An arginine on a short helix stood at the heart of the site chosen on the target, a GIY-YIG domain-containing protein from Oceanospirillales. Around it lay several strands, more basic side chains and a partly hydrophobic helical face. All structures and binding effects described here were computed, and none should be taken as an experimental result.

Target sequence: MRAVPRLPISTVPKKRPRPFRRPTTCCANTAVVSADSSSVWWLYLIATNTGSLYCGISTDVQRRFSEHSHDPKKGARSLRGRGPLTLKFSAQAGSHSAALKAEYAVKRLTRAQKLSLIQGDTALMQRVGLSPE

Starting binder, a 76-residue minibinder: QSIIELYKNEAIRRFREDIKEGKFNKSDFYDSADRDKAFENFLKELAPGLSEEEFDELWDAATDELDRIMILWLLQ

A model of the two together, with the target as the first chain:
Amino acid sequence: MRAVPRLPISTVPKKRPRPFRRPTTCCANTAVVSADSSSVWWLYLIATNTGSLYCGISTDVQRRFSEHSHDPKKGARSLRGRGPLTLKFSAQAGSHSAALKAEYAVKRLTRAQKLSLIQGDTALMQRVGLSPE
Amino acid sequence: QSIIELYKNEAIRRFREDIKEGKFNKSDFYDSADRDKAFENFLKELAPGLSEEEFDELWDAATDELDRIMILWLLQ
Repeated sequence: MRAVPRLPISTVPKKRPRPFRRPTTCCANTAVVSADSSSVWWLYLIATNTGSLYCGISTDVQRRFSEHSHDPKKGARSLRGRGPLTLKFSAQAGSHSAALKAEYAVKRLTRAQKLSLIQGDTALMQRVGLSPE
Repeated sequence: QSIIELYKNEAIRRFREDIKEGKFNKSDFYDSADRDKAFENFLKELAPGLSEEEFDELWDAATDELDRIMILWLLQ
């Protein structure tokens, strides 16, 4: 009953050798998952055909702008029939929570303040929680 | 006061009450397409007798403030 199986020393197979085992940098103590561009939220401003400004957030501003411009099912109801649309501004906010805070702050700005963001007012960007870039 | 203004004011009041009563799931408001669907259902239930043109007017009048209320609630 207590037959001890052989303990072969594993050579380095190409598929899963012990020295080839990936480091567990994302182990149990990792508080941060490996981030990519899809996890970073952006705030953007779109101008309608009349020049009114629409504010939104997304992890992929170019895709979202294309949806607003070309997809009647996915585009925002507030933008329907108000083309041609122009993307006037985008900036990183960070996490989803940071983007929600920035969205709230930007939606309370006057039109003149939104135009200041478009023109590159970095102090205002910082006040509303946006990264200048 | 127009009927649109009356419905706008009632929408704002009732949306705050419905949040307090736990009638919404936050996950229904994370994606902007889900937000539009949720607001559409809410406003259609509130004002079922409006024409499409009147509904669009109500939508334009109310959703900026509903967005602000919703975002604050999501951040809680």

That arginine, target R77, began with salt bridges to binder E40 and D56, and with binder F55 and W59 resting against it. The end of the binder's third helix, from R68 to L75, covered the target helix bearing L100 and Y104. Every mutation below was made in the binder, on the current lead, which at first was the starting design.

D67W lowered predicted affinity. Binder D67 had formed a salt bridge with target K107, whereas the tryptophan lay across target E103, Y104 and K107. The added surface apparently did not repay the lost charge pair, and the bridge from binder D60 to target R82 disappeared too. The variant was dropped.

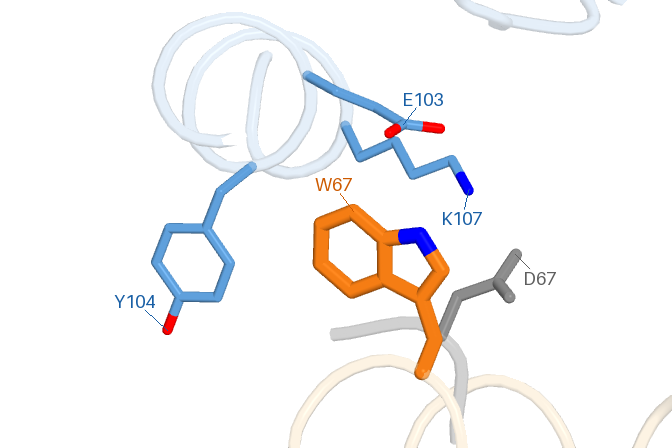
D67W beside target E103, Y104 and K107, with the old side chain gray, the new one orange and target residues blue. These views use one predicted model apiece and draw its polar contacts as dashes; only those that persist from model to model count as bonds in the text.

With R35Q, predicted affinity also fell. In the binder's second helix, R35 had paired with target E103, though uncomfortably near target K107. Glutamine removed that repulsion but hardly reached E103, and the binder changed position. The salt bridge was probably worth more than the repulsion cost, and R35 stayed.

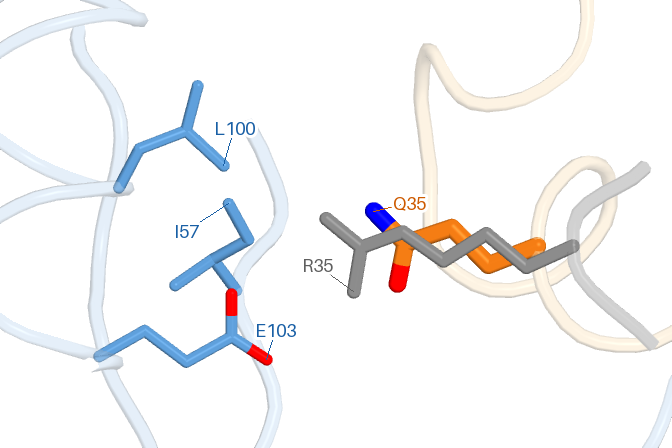
R35Q with target I57, L100 and E103.

L72V+L75V gave lower predicted affinity and was set aside. Binder V72 still met target Y104, and V75 still met target L100 and K101, but no longer S97. Binder R68 also lost its hydrogen bond to the target backbone. Valine is shorter than leucine and less comfortable in a helix, and either property could have mattered.

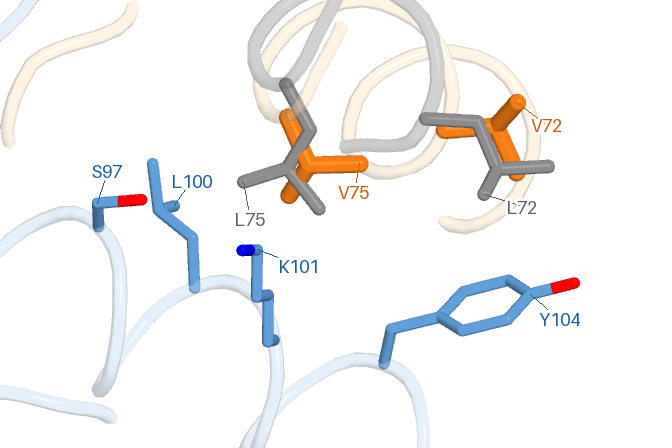
L72V and L75V with target S97, L100, K101 and Y104.

For D36S+D60S+I71N, predicted affinity was below that of the start, which remained the lead. Binder S36 kept the hydrogen bond to the target R77 backbone, but S60 gave up the bridge to target R82. Binder N71 left target L100 and E103 for Y104, and neighbouring R68 lost its contacts. A polar amide seemed ill suited to this hydrophobic patch, although the mutations could not be separated.

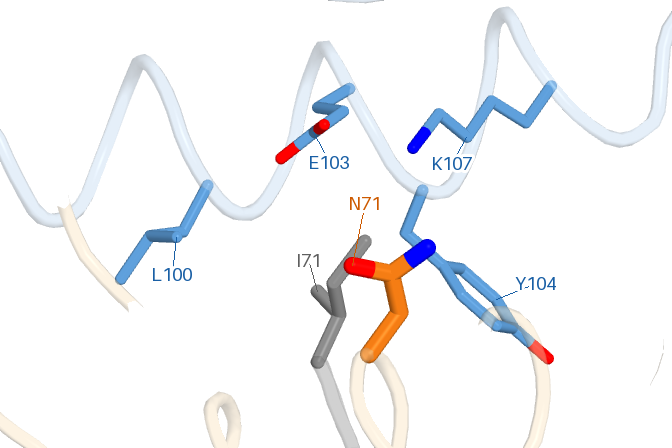
I71N with target L100, E103, Y104 and K107.

R68K made predicted affinity much higher and became the current lead. The arginine had leaned on target Y104 and hydrogen-bonded to the K107 backbone; lysine gave up that bond and lay along both residues. Far away, binder Y30 gained contact with target W41 and a backbone hydrogen bond to target H96. The slimmer side chain may have let the binder seat better, but the contacts did not explain so large a gain.

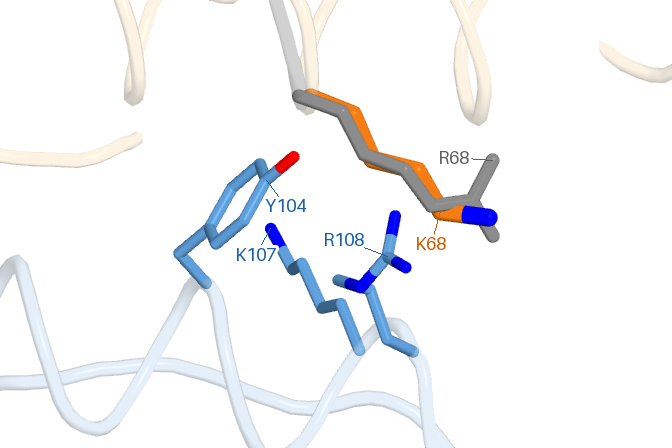
R68K with target Y104, K107 and R108.

N25K+F29L+D31E raised predicted affinity and was carried forward. In this binder loop, neither K25 nor L29 held the target, and D31 had not done so either. E31, a methylene longer, lay against target W41 and S58, hydrogen-bonded to S58 and formed salt bridges with target R63 and R64. Binder S32 also settled against the target strand at G56 and I57. The glutamate was the likeliest cause, though it was not tested alone.

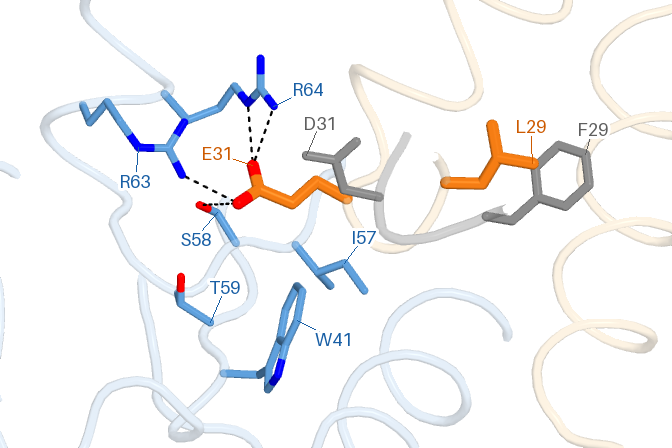
D31E and F29L with target W41, S58, R63 and R64.

After E31L+L75Y, predicted affinity was much lower, so the lead stood. Binder L31 could neither pair with the target arginines nor hydrogen-bond to S58, and it only grazed target W41. Binder Y75 exchanged target S97 for Y104, the binder moved, and S32 came off the strand. Losing the carboxylate offered a ready explanation, but the bulky tyrosine may have contributed.

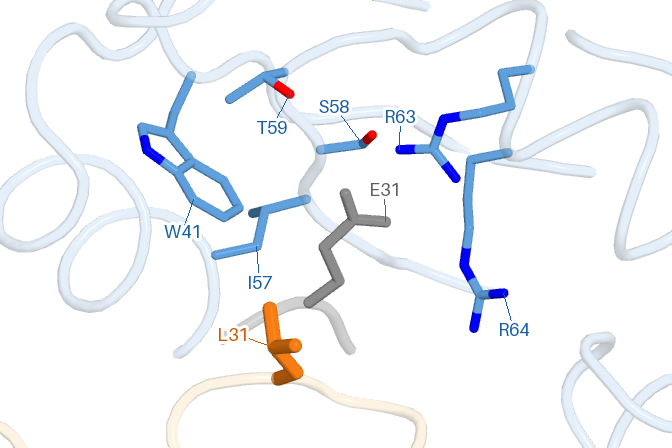
E31L with target W41, S58, R63 and R64.

I3F left predicted affinity essentially unchanged and was not kept. This position in the binder's first helix made no stable contact with the target as either residue. The hydrogen bond from binder W59 to target S78 vanished at no evident cost.

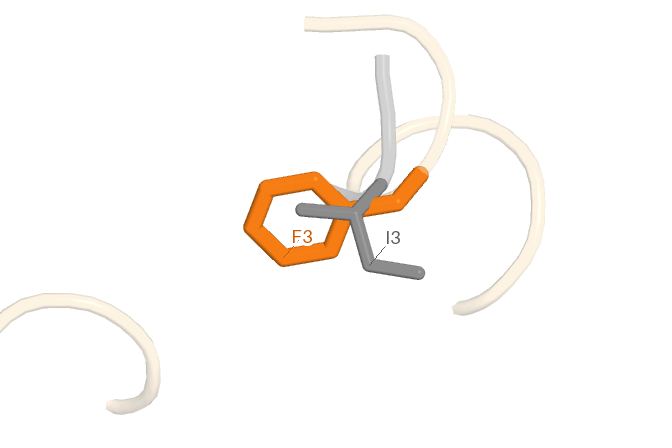
I3F, with no target residue near enough to be drawn.

E40Y+L72F+L75V lowered predicted affinity sharply and was discarded. Binder E40 had bridged target R77 and R80; tyrosine still touched and hydrogen-bonded to R77 but offered no charge. Binder F72 lost target Y104, and V75 retained only target L100. As the binder shifted, its F55 and D56 also let go of R77. Both the charged centre and the hydrophobic end had been disturbed, so no single mutation could be blamed.

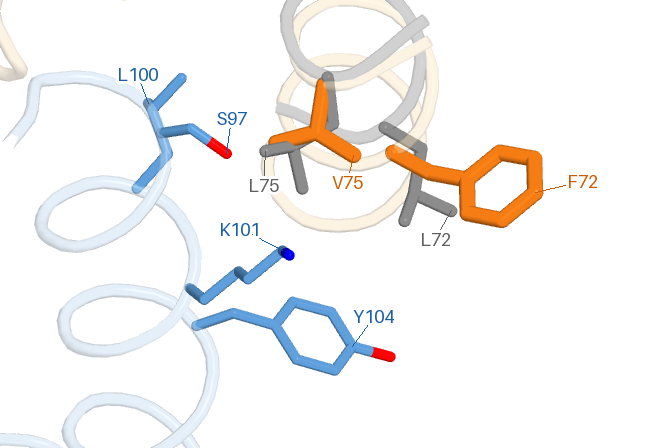
L72F and L75V with target S97, L100, K101 and Y104.

The variant E31I+K37F+E52L had far lower predicted affinity and went no further. Like leucine before it, binder I31 merely brushed target W41, and S32 again left the strand. Binder F37 removed a positive charge near target R80 but scarcely reached target K73, while position 52 stayed out of contact. The recurring pattern suggested that E31 held this loop against the target.

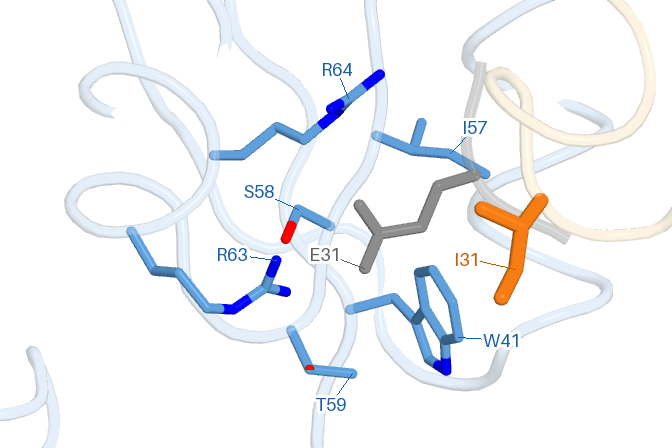
E31I with target W41, S58, R63 and R64.

Y30S made no appreciable difference to predicted affinity, and the lead kept its tyrosine. Binder S30 still touched target W41 and H96 and preserved the hydrogen bond to H96. That bond came from the binder's backbone, which may be why the aromatic ring was dispensable.

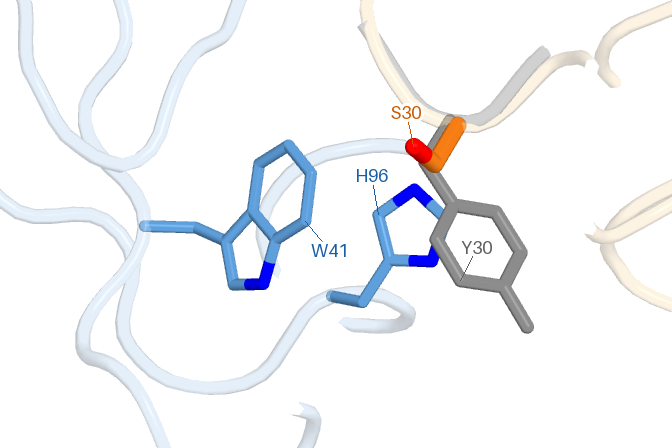
Y30S with target W41 and H96.

With S32R+D36M+L75A, predicted affinity dropped steeply and the lead was retained. The variant could not be placed reliably, so its contacts were unknown. In the lead, binder S32 fitted against target G56 and hydrogen-bonded to I57 and E103, leaving probably little room for arginine. Methionine could not reproduce the hydrogen bonds from binder D36 to target R77 and S78, and alanine removed most of the L75 side chain. Any of these could have been responsible.

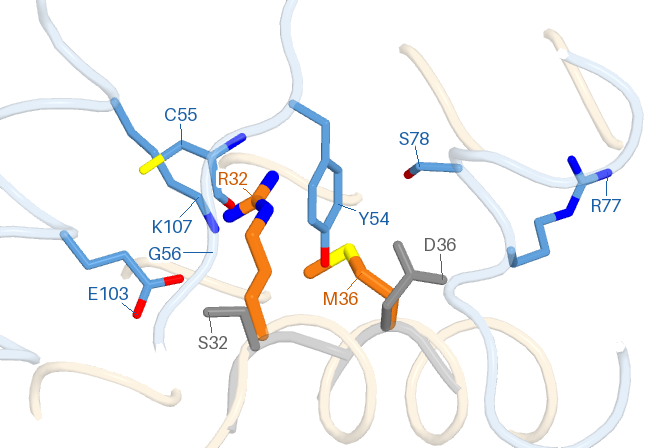
S32R and D36M laid onto the earlier design's pose, with target G56, R77, S78 and E103.

Y30S+T63Y gave higher predicted affinity and took over as the current lead. Binder S30 kept its contact with target W41 and its backbone bond to H96. In the third helix, T63 had made no lasting contact, whereas Y63 lightly touched target Y54, S78 and K107. Since Y30S alone had been neutral on the same lead, the gain pointed to the tyrosine. It perhaps filled a gap, though such faint contacts were a thin explanation.

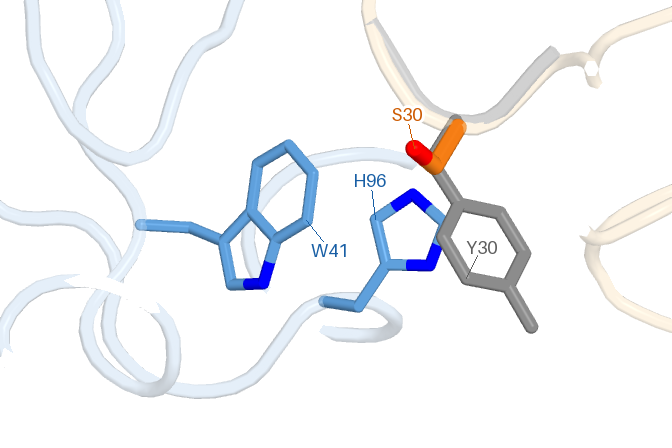
Y30S with target W41 and H96.

E31Q+A33E+D60Q brought a large fall in predicted affinity and was not adopted. Binder Q31, close to glutamate in shape but neutral, lost target S58, R63 and R64. Binder E33 gained a bridge to R64 but sat near the acidic target E67, and binder Q60 made only glancing contacts. The binder moved, and S32 left the strand once more. A nearby carboxylate apparently could not stand in for the one at 31.

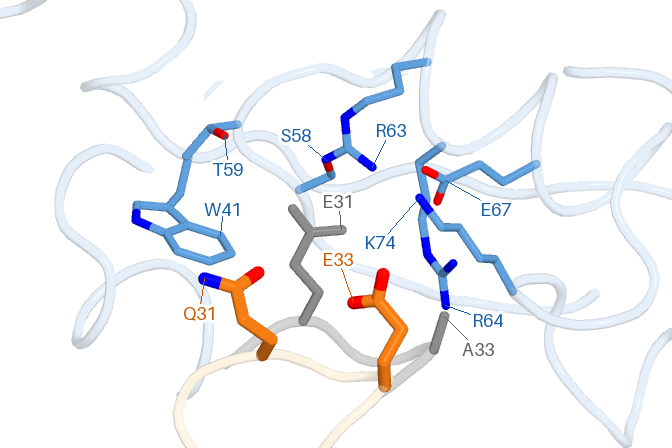
E31Q and A33E with target S58, R63, R64 and E67.

For R35Y+K37Y, predicted affinity was much lower, leaving the lead in place. Binder Y35 reduced the salt bridge with target E103 to a hydrogen bond. Binder Y37 reached the target loop at K73 and K74 and bonded to its backbone, but the binder was displaced, and its A33 and D34 lost target R64. As with R35Q, a neutral residue at 35 came with a changed pose, although Y37 may also have pulled the helix away.

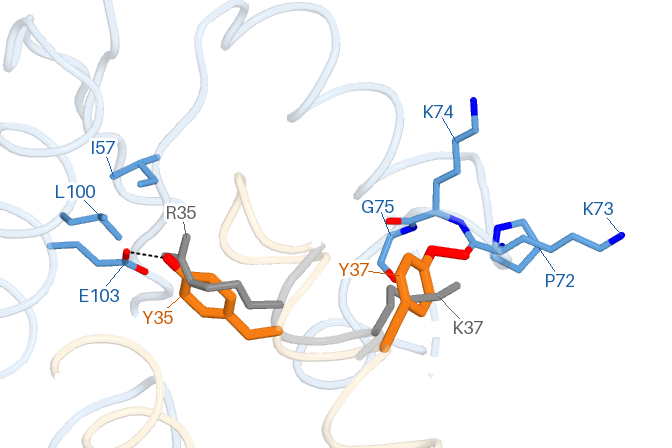
R35Y and K37Y with target K73, K74 and E103.

D36E+K44E+W59F cut predicted affinity severely and was dropped. Binder E36 kept the hydrogen bonds to target R77 and S78 but no longer nestled against R77. Binder F59 still touched R77, and E44 removed a positive charge near it without forming a bridge. The contacts changed too little to explain the loss well; the longer acid or the smaller ring may have spoiled a close fit.

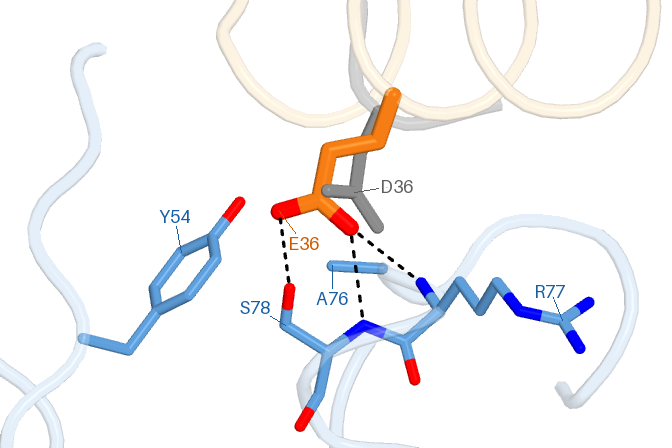
D36E with target Y54, A76, R77 and S78.

D28N+S30L left predicted affinity about level and was not carried forward. Binder position 28 stayed clear of the target. Binder L30 touched target W41 and H96 and kept the backbone hydrogen bond, as tyrosine had, again suggesting that this side chain mattered little.

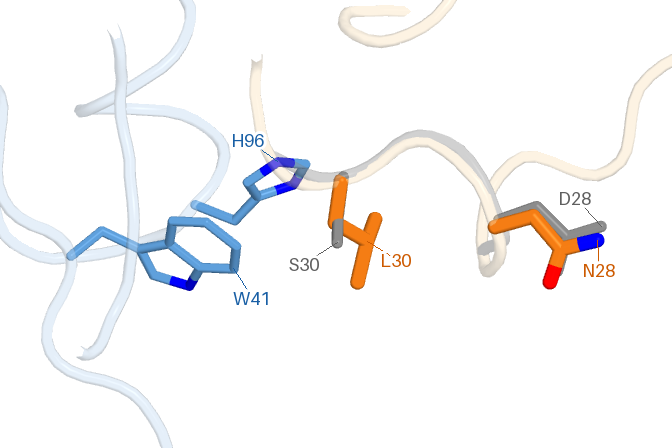
D28N and S30L with target W41 and H96.

The best design overall was therefore the Y30S+T63Y variant, which differed from the start by N25K+F29L+Y30S+D31E+T63Y+R68K. Its interface was modelled with confidence, and its predicted affinity was much higher than that of the starting binder.

Final sequence: QSIIELYKNEAIRRFREDIKEGKFKKSDLSESADRDKAFENFLKELAPGLSEEEFDELWDAAYDELDKIMILWLLQ

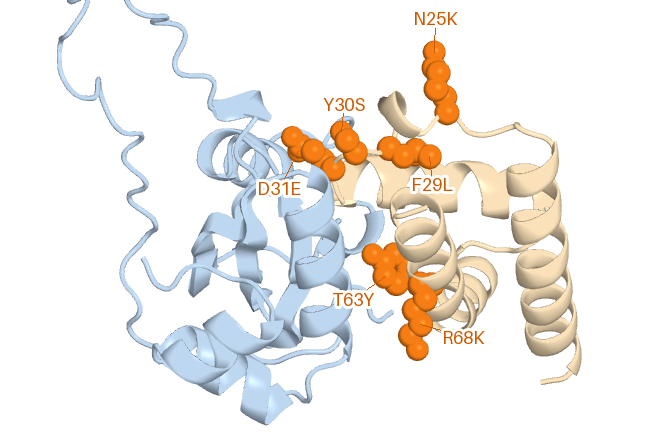
The final complex, with the target pale blue, the binder pale orange and side chains that differ from the start as orange spheres.

Taken together, the predictions favored a binder that answered this basic site with well-placed acids: E31 for target S58, R63 and R64, D36 at target R77 and S78, E40 and D56 around R77, and D67 for target K107. They favored a small polar residue at binder 32, arginine at 35 for target E103, and aromatics at 55 and 59 against R77. Along the target helix bearing L100 and Y104, they preferred lysine to arginine at binder 68, followed by aliphatic I71, L72 and L75. Tyrosine appeared helpful at binder 63, while positions 3 and 30 were tolerant.

The changes to avoid were neutralizing binder 31, 35 or 67, crowding 32, and shortening or aromatizing the leucines at 72 and 75. Only the losses at 35 and 67 were seen with single mutations, so the other warnings rested on combined variants. Extra aromatic contact that came at the expense of a salt bridge was consistently accompanied by lower predicted affinity.